# Redesigning an antibody Fv against a cold shock protein

The starting design is an antibody Fv that sits across the strands and neighbouring loops of its target, a cold shock protein.

Target: MATGTVDFFNDTGGYGFIDTEDSDEDVFFHMEDIDGPDLEEGQEVEFEIEQADKGPRAKNLTRL

Starting design: VH: QVQLVQSGAEVKKPGASVKVSCKGSGYISTRDSMHWVRQAPGQRLEWIGEILPLGDLTKYNQKFKGRVTLTVDISASTAYMELSSLRSEDTAVYYCARALVSRFLIIDIWGQGTLVTVSS VL: DVVMTQSPLSLPVTPGEPASISCRSSQSLLRSNGNSLLNWYLQKPGQSPQLLIYGVSNRYSGVPDRFSGSGSGTDFTLKISRVEAEDVGVYYCMQNLYAPITFGQGTKVEIK

Predicted starting complex, target first:
């Protein structure tokens, strides 16, 4: 279970990135991985990190 | 300073395909997305789609879905747009453009454009 | 699709005079965080588009302060306080809240 802040969110593309101390790389998320209300930049979040082929991906992303 | 350099002009017949390349002169981050936009003669700019290398994500304008494929070769710092089943109305200048990470999604660096002419 | 409508479509100006371009969207561009996702581009003759203003009113790096943007929701304005010869070209507004991303028809600014 990791925490971080939504750094960037692309409404038209449906993806964003999380800035977190729990990963050396920016953690990618897709709209489908959000559990609950839509997110916005600056929002603090809780999530699970899944290591995918091209880098870490957030799963079960929820607002804090 | 990042620059985007596109492949040269193309002349195609209806029914053919075209693949336009877009090479970055600097590092292309997996976090930076690449957009493709076209401009037919005398017409407004028309968005084709976006590719984000991280996550292999593509988003296409529904108008082009089924005919367009966007790809990125990260090791070559090169994005590609392939448009198939060409028609005369596809005659346009095709641009690639980098989107800078920000809460406004800033498309700030544009390639020089590639003229694709479709004629019988 | 969100329709972006600019006026005027042609704008001849005298050098040193102000210019004003209107852009209206068919849907609100206001995000829940209070930002409107409306950008302005200039396409000079024979060139690719270049970013002038992002997020309604933020000047992109290197853009002179004679360019300013305002508006919210569905109505937006780009102003040039004193038009210079290098400012000629076609100006486009663009929305990036709804896919597909859409542009206005363009406003051709010319020195008369």
């Amino acid at each position: 279970m990791a925490t971080g802040t939504v750094d960037f969110f692309n409404d038209t593309g449906g993806y964003g990135f999380i800035d977190t101390e729990d990963s050396d790389e920016d953690v990618f998320f897709h709209m489908e991985d959000i559990d609950g209300p839509d997110l916005e930049e600056g929002q603090e979040v809780e999530f699970e990190i899944e290591q995918a082929d091209k880098g870490p991906r957030a799963k079960n992303l929820t607002r804090l | 300073q990042v620059q985007l350099v596109q492949s040269g002009a193309e002349v195609k017949k209806p029914g053919a395909s075209v693949k336009v390349s877009c090479k970055g002169s600097g590092y292309i981050s997996t976090r930076d997305s690449m957009h493709w936009v076209r401009q037919a003669p005398g017409q407004r700019l028309e968005w084709i789609g976006e590719i984000l290398p991280l996550g292999d994500l593509t988003k296409y304008n529904q108008k082009f879905k089924g005919r367009v494929t966007l790809t990125v070769d990260i090791s070559a710092s090169t994005a590609y747009m392939e448009l198939s089943s060409l028609r005369s109305e596809d005659t346009a200048v095709y641009y690639c453009a980098r989107a800078l990470v920000s809460r406004f999604l800033i498309i700030d660096i544009w390639g020089q454009g590639t003229l694709v002419t479709v004629s019988s | 699709d969100v329709v972006m409508t600019q006026s005027p479509l042609s704008l001849p100006v005298t050098p040193g005079e102000p210019a004003s371009i209107s852009c209206r969207s068919s849907q609100s561009l206001l995000r829940s965080n209070g930002n409107s996702l409306l950008n302005w581009y200039l396409q000079k003759p024979g060139q690719s588009p270049q970013l002038l203003i992002y997020g309604v009113s933020n000047r992109y790096s290197g853009v002179p302060d004679r360019f300013s943007g305002s508006g919210s929701g569905t109505d937006f304005t780009l102003k040039i306080s004193r038009v210079e010869a290098e400012d000629v070209g076609v100006y486009y507004c663009m929305q990036n809240l709804y896919a597909p991303i859409t542009f206005g028809q363009g406003t051709k600014v010319e020195i008369k």

Binder residues carry the prefix HC (heavy chain) or LC (light chain), and unprefixed residues are the target's. Numbering runs sequentially along each chain, without an antibody scheme.

The heavy chain covers the target's aromatic face, formed by F8, Y15, F17, F28 and H30, largely with leucines from CDR-H2 and CDR-H3. Its CDR-H1 loop reaches the acidic D7 and D26, while the light chain meets the loop holding D11 and T12. All structures here are computed, and every gain or loss reflects how a structure prediction model rates the interface, with nothing measured.

## HC R31A and LC R31E

HC R31 forms salt bridges with D7 and D26 and rests on F17. LC R31 pairs with D11 and hydrogen-bonds to the F9 backbone. What happens when they become alanine and glutamate, respectively?

The result is a predicted loss, and the model cannot place the mutant reliably. Removing positive charges beside acidic target residues is a plausible cause, though either replacement could be responsible.

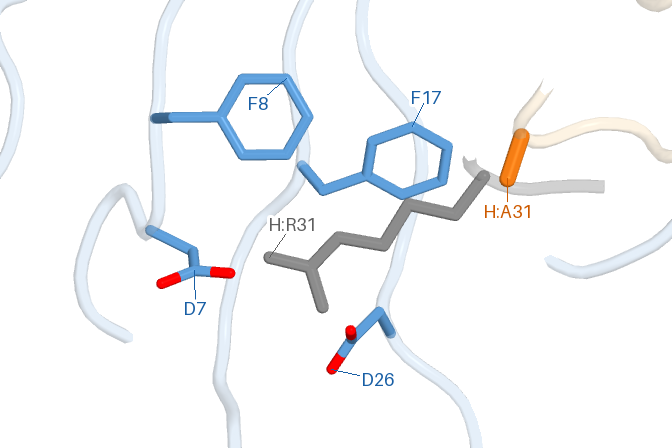
HC R31A beside D7, F8, F17 and D26, with the old side chain gray, the new one orange and target residues blue. Throughout, dashed lines are the polar contacts of just the one model drawn; the text goes by what most predictions agree on, which may be fewer bonds.

## HC V101Q

In CDR-H3, HC V101 lies against F8. How does a longer, polar glutamine fare there?

It brings a predicted gain and becomes part of the best design so far. HC Q101 keeps the F8 contact and reaches Y15, both touching it and hydrogen-bonding to it. That extra reach and polar tip probably outweigh a lost contact between HC L52 and F28.

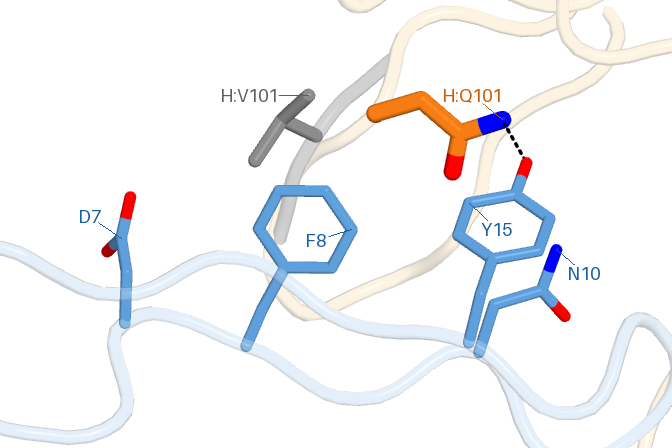
HC V101Q with the target's D7, F8, N10 and Y15.

## HC Q101I and LC N96I

HC Q101 touches F8 and hydrogen-bonds to Y15, while LC N96 hydrogen-bonds to T12. What if both amides become isoleucine?

A loss is predicted. HC I101 touches F8, Y15 and F17 but cannot make the Y15 hydrogen bond, and LC I96 bonds to T12 through its backbone. Salt bridges from HC R31 to D7 and LC R31 to D11 also disappear. The added nonpolar contact seems not to repay the polar losses.

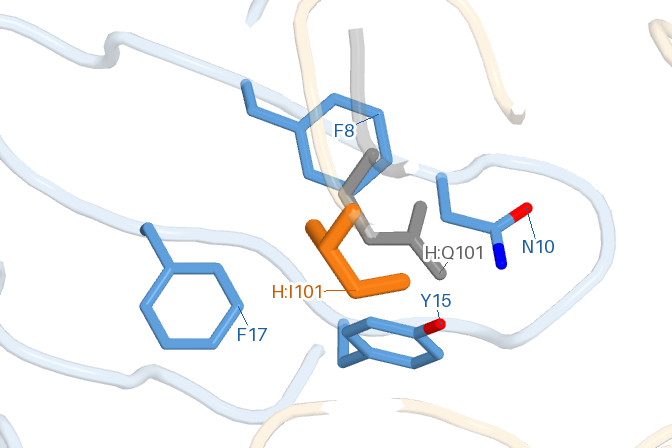
HC Q101I among F8, N10, Y15 and F17.

## HC L105K and LC L97G

HC L105 sits against F8 and N10, and LC L97 against D11. Can lysine and glycine take their respective places?

This mutant shows a large predicted loss, with no dependable binding pose. Lysine may bring a charge where it is poorly solvated, while glycine removes a side chain and may loosen CDR-L3.

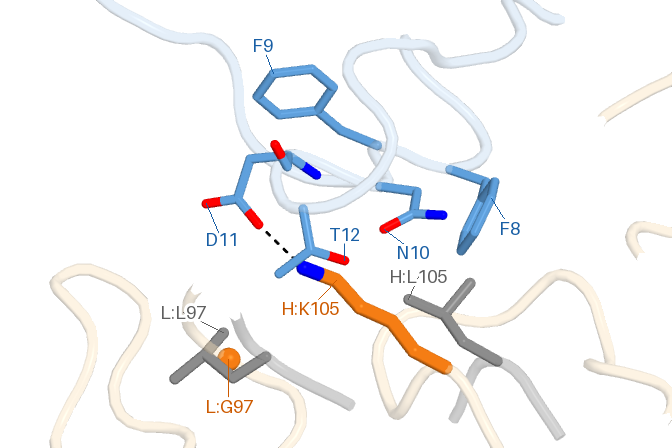
HC L105K and LC L97G along F8, F9, N10, D11 and T12.

## HC E50K and LC R31Y

HC E50 hydrogen-bonds to N10 and Y15. LC R31 holds the F9 backbone and now pairs with both D11 and E41. What comes of a lysine at the first position and a tyrosine at the second?

The predicted loss is large, and the binder's placement becomes uncertain. Lysine cannot accept hydrogen bonds as glutamate does, and tyrosine cannot form arginine's salt bridges, so either may contribute.

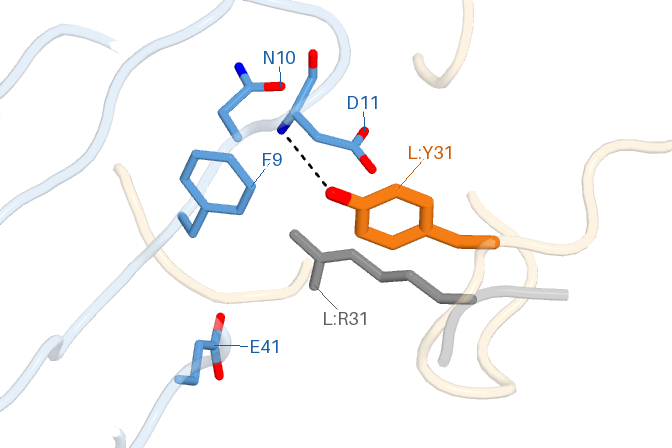
LC R31Y near F9, N10, D11 and E41.

## HC R31L and LC Y98R

HC R31 pairs with D7 and touches F8, F17 and D26, whereas LC Y98 only grazes T12. How do leucine and arginine, respectively, compare?

Together they give a predicted loss. HC L31 retains only F17, and LC R98 makes a backbone hydrogen bond to T12. LC R31 also loses its salt bridge to D11. Reduced contact with the target's acidic residues may explain the result.

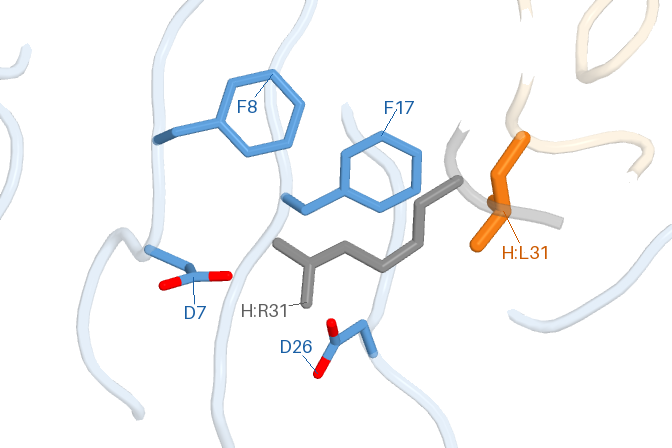
HC R31L with D7, F8, F17 and D26.

## HC L57Y

HC L57 nestles among Y15, F28 and H30. Does a tyrosine suit these aromatic neighbours?

The model predicts a loss. HC Y57 keeps those neighbours and adds hydrogen bonds to H30 and the G13 backbone. Elsewhere, HC L52 gains F28, but HC L54 loses it and HC Q101 no longer lies snugly against Y15. The larger side chain may make its contacts at the expense of the surrounding fit.

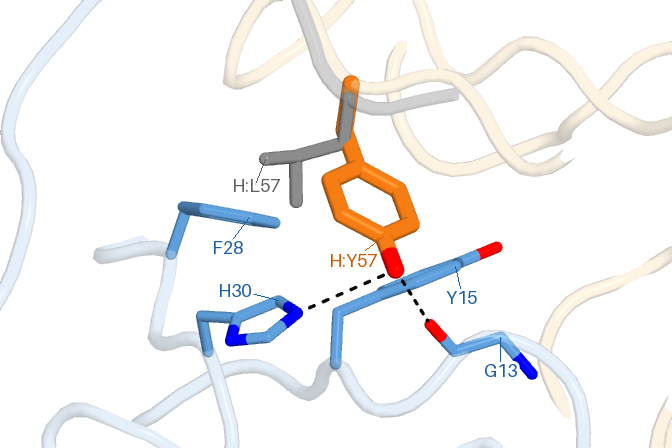
HC L57Y beside G13, Y15, F28 and H30.

## HC E50H and HC L52Y

HC E50 bonds to N10 and Y15, and nearby HC L52 leans on Y15 and F17. What do the rings of histidine and tyrosine do here?

They cause a large predicted loss and leave no trustworthy pose. Crowding around Y15 is one possible reason, and removal of the glutamate's hydrogen bonds is another.

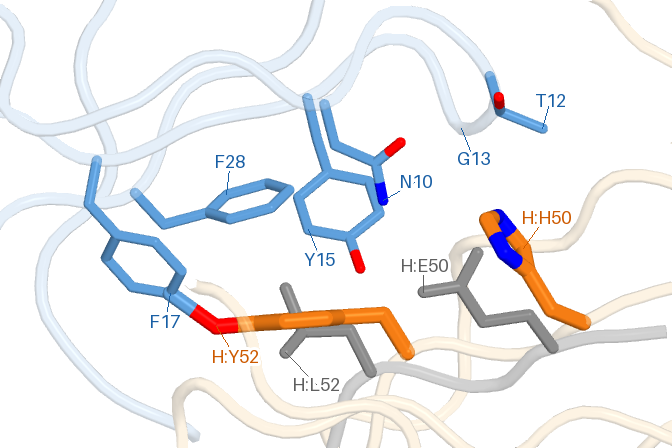
HC E50H and HC L52Y with N10, T12, G13, Y15, F17 and F28.

## HC R31Y

HC R31 offers its charge to D7 and its long side chain to F8, F17 and D26. Can tyrosine do the job?

Predicted binding is about unchanged, and the replacement is not carried forward. HC Y31 lies against F17 and D26 and hydrogen-bonds to E25 and the D26 backbone. These bonds appear to compensate for the salt bridge, suggesting that charge is not essential here in this design.

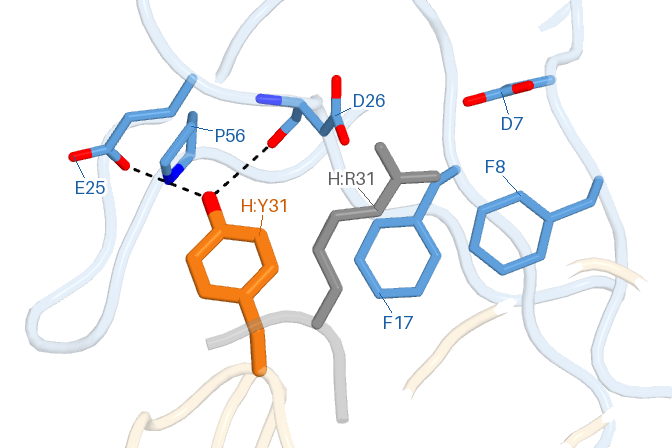
HC R31Y among D7, F8, F17, E25, D26 and P56.

## HC L52I

HC L52 contacts Y15 and F17. Does it matter if its branch moves closer to the backbone, as in isoleucine?

It does, and the outcome is a predicted loss. HC I52 keeps both contacts and adds F28, while HC R31 loses its salt bridge to D7. A small shift in how the binder sits could be to blame, since the local contacts alone do not explain the loss.

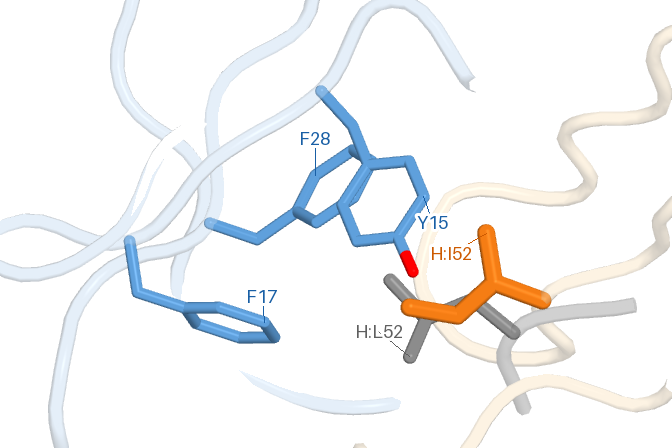
HC L52I against Y15, F17 and F28.

## HC R31H

What if HC R31, with its salt bridge to D7 and its contacts with F8, F17 and D26, becomes histidine?

A predicted loss follows. HC H31 touches only F17, and HC E50 lets go of Y15 while bonding to the G13 backbone. Like leucine, histidine seems too short to engage the acidic patch that arginine and tyrosine reach.

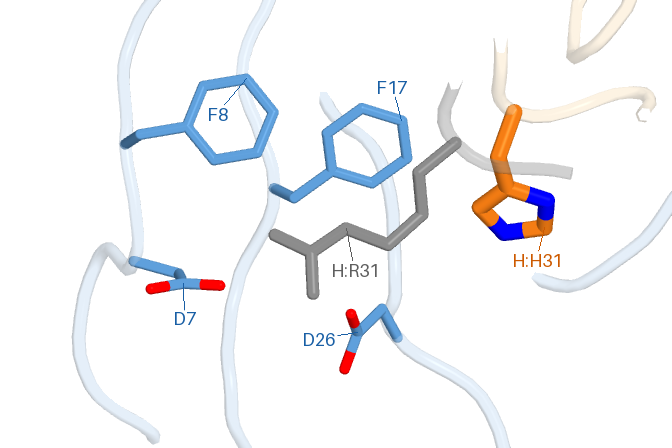
HC R31H beside D7, F8, F17 and D26.

## LC A99H

The methyl group of LC A99 rests on T12. How does the larger histidine fare?

This replacement produces a predicted loss, with a pose too uncertain to read contacts from. There may simply be little room for a ring so close to the target's loop.

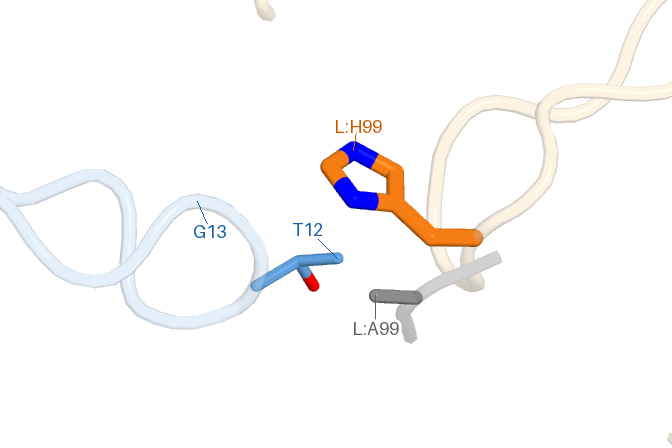
LC A99H next to T12 and G13.

## HC T30S and HC S102R

HC T30 makes only glancing contact with D26, as HC S102 does with F8. What follows when they become serine and arginine, respectively?

The answer is a large predicted gain, and both replacements join HC V101Q in the best design so far. The new residues still hardly touch the target. Elsewhere, HC Q101 adds a hydrogen bond to N10 and contact with F17, and the backbones of HC G55 and the target's K54 bond to each other. Some contacts lapse, including HC L105 with F8 and the bond from LC N96 to T12.

The loops may settle differently, or arginine may complement the target's overall negative charge. Direct contacts do not explain the gain, and neither replacement can be credited alone.

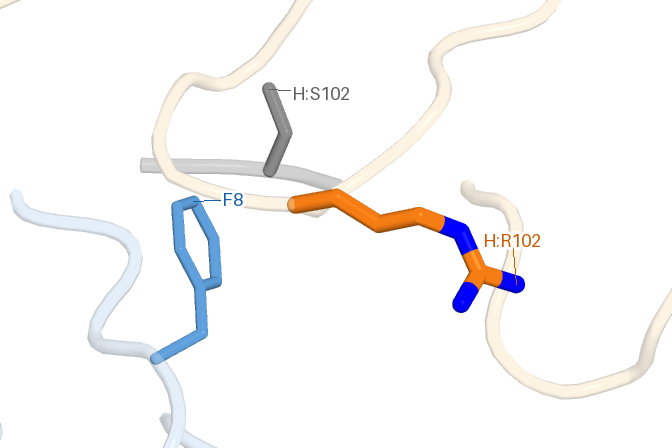
HC S102R near the target's F8.

## HC L54R and HC L57F

HC L54 now touches F17, D26, F28 and G55, while HC L57 meets Y15, F28 and H30. What if the first becomes arginine and the second phenylalanine?

The prediction stays roughly level, so the leucines remain. HC R54 hydrogen-bonds to the backbones of D26, K54 and P56, and HC F57 contacts F28, H30 and the target's R57. HC D56 gains a salt bridge to K54 as HC G55 loses its bond there. This looks like an even trade of nonpolar for polar contact, though one replacement could be masking the other.

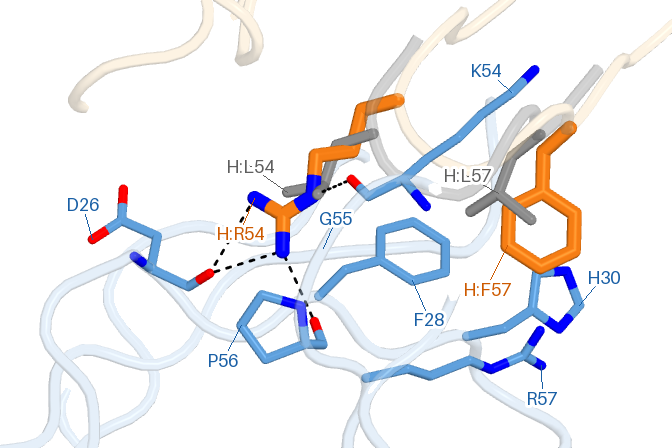
HC L54R and HC L57F with the target's D26, F28, H30, K54, G55, P56 and R57.

## HC R31Y and LC Y98L

HC R31 now pairs with D7 and D26 and rests on F17, while LC Y98 skims T12. How does tyrosine at the first position combine with leucine at the second?

The combination brings a large predicted loss. HC Y31 makes the same contacts as before, and LC L98 stays at the margin, but the bonds from HC Q101 to N10 and HC G55 to K54 vanish. LC Y98 may support the loops from within the antibody. Alternatively, HC R31Y, neutral earlier, may be less well tolerated in this newer design.

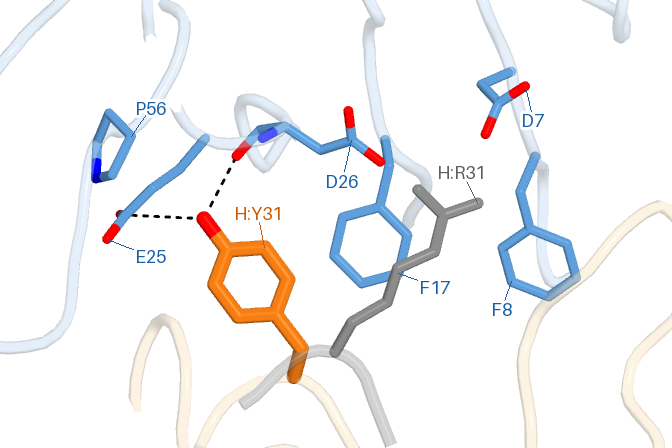
HC R31Y with D7, F8, F17, E25, D26 and P56.

## HC S29K and LC R31Y

HC S29 scarcely reaches D26, whereas LC R31 bonds to the F9 backbone and pairs with D11 and E41. What do lysine and tyrosine, respectively, bring?

They lead to a large predicted loss, and the model finds no convincing pose. Every mutant lacking LC R31 fares worse, which points to that arginine, although each also carries another replacement.

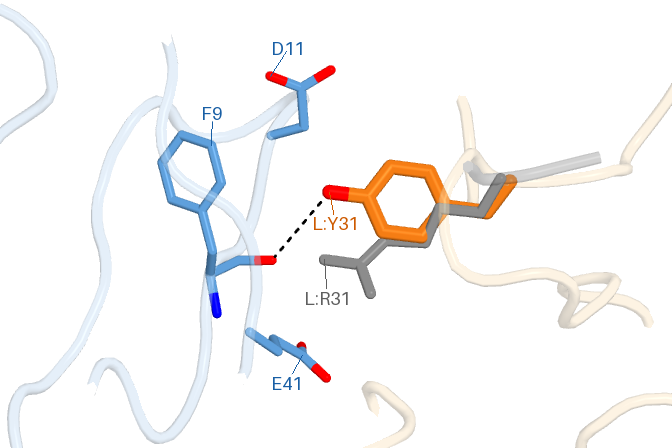
LC R31Y beside F9, D11 and E41.

## The final design: HC T30S, HC V101Q and HC S102R

The best design overall carries these three replacements. It shows a large predicted gain over the start, and its interface is modelled with moderate confidence.

Final design: VH: QVQLVQSGAEVKKPGASVKVSCKGSGYISSRDSMHWVRQAPGQRLEWIGEILPLGDLTKYNQKFKGRVTLTVDISASTAYMELSSLRSEDTAVYYCARALQRRFLIIDIWGQGTLVTVSS VL: DVVMTQSPLSLPVTPGEPASISCRSSQSLLRSNGNSLLNWYLQKPGQSPQLLIYGVSNRYSGVPDRFSGSGSGTDFTLKISRVEAEDVGVYYCMQNLYAPITFGQGTKVEIK

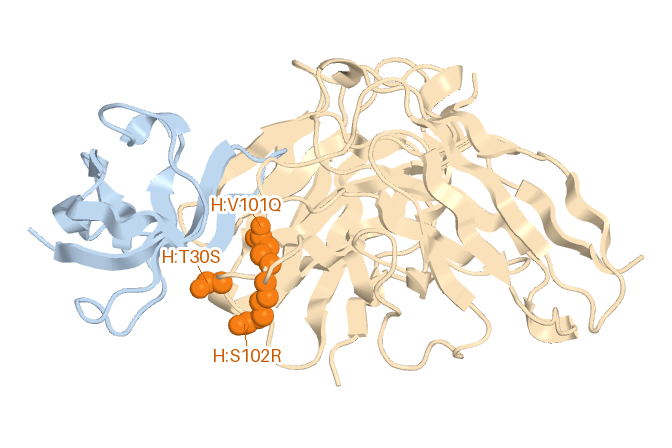
The whole final complex, with the target pale blue, the binder pale orange and the side chains that differ from the start as orange spheres.

## What this target wants from a binder

The predictions favor covering the aromatic face with leucines at HC 52, 54, 57 and 105, alongside polar groups that bond to N10 and Y15. Glutamate at HC 50 and glutamine at HC 101 supply those bonds, with the glutamine supported by a replacement made on its own.

At the acidic edges, they favor long side chains that donate hydrogen bonds: arginine at LC 31 for D11 and E41, and arginine at HC 31 for D7 and D26, where tyrosine keeps pace in only one setting. Around D11 and T12, they favor keeping LC L97 and the small LC A99. Serine at HC 30 with arginine at HC 102 is favored as a pair, despite little direct contact.

The predictions argue against short side chains at HC 31, isoleucine at HC 52, tyrosine at HC 57 and histidine at LC 99. Paired replacements also suggest caution in changing HC E50, HC L105, LC R31 or LC Y98. Extra contacts at one position can come with a predicted loss, so each replacement is best judged by what happens across the whole interface.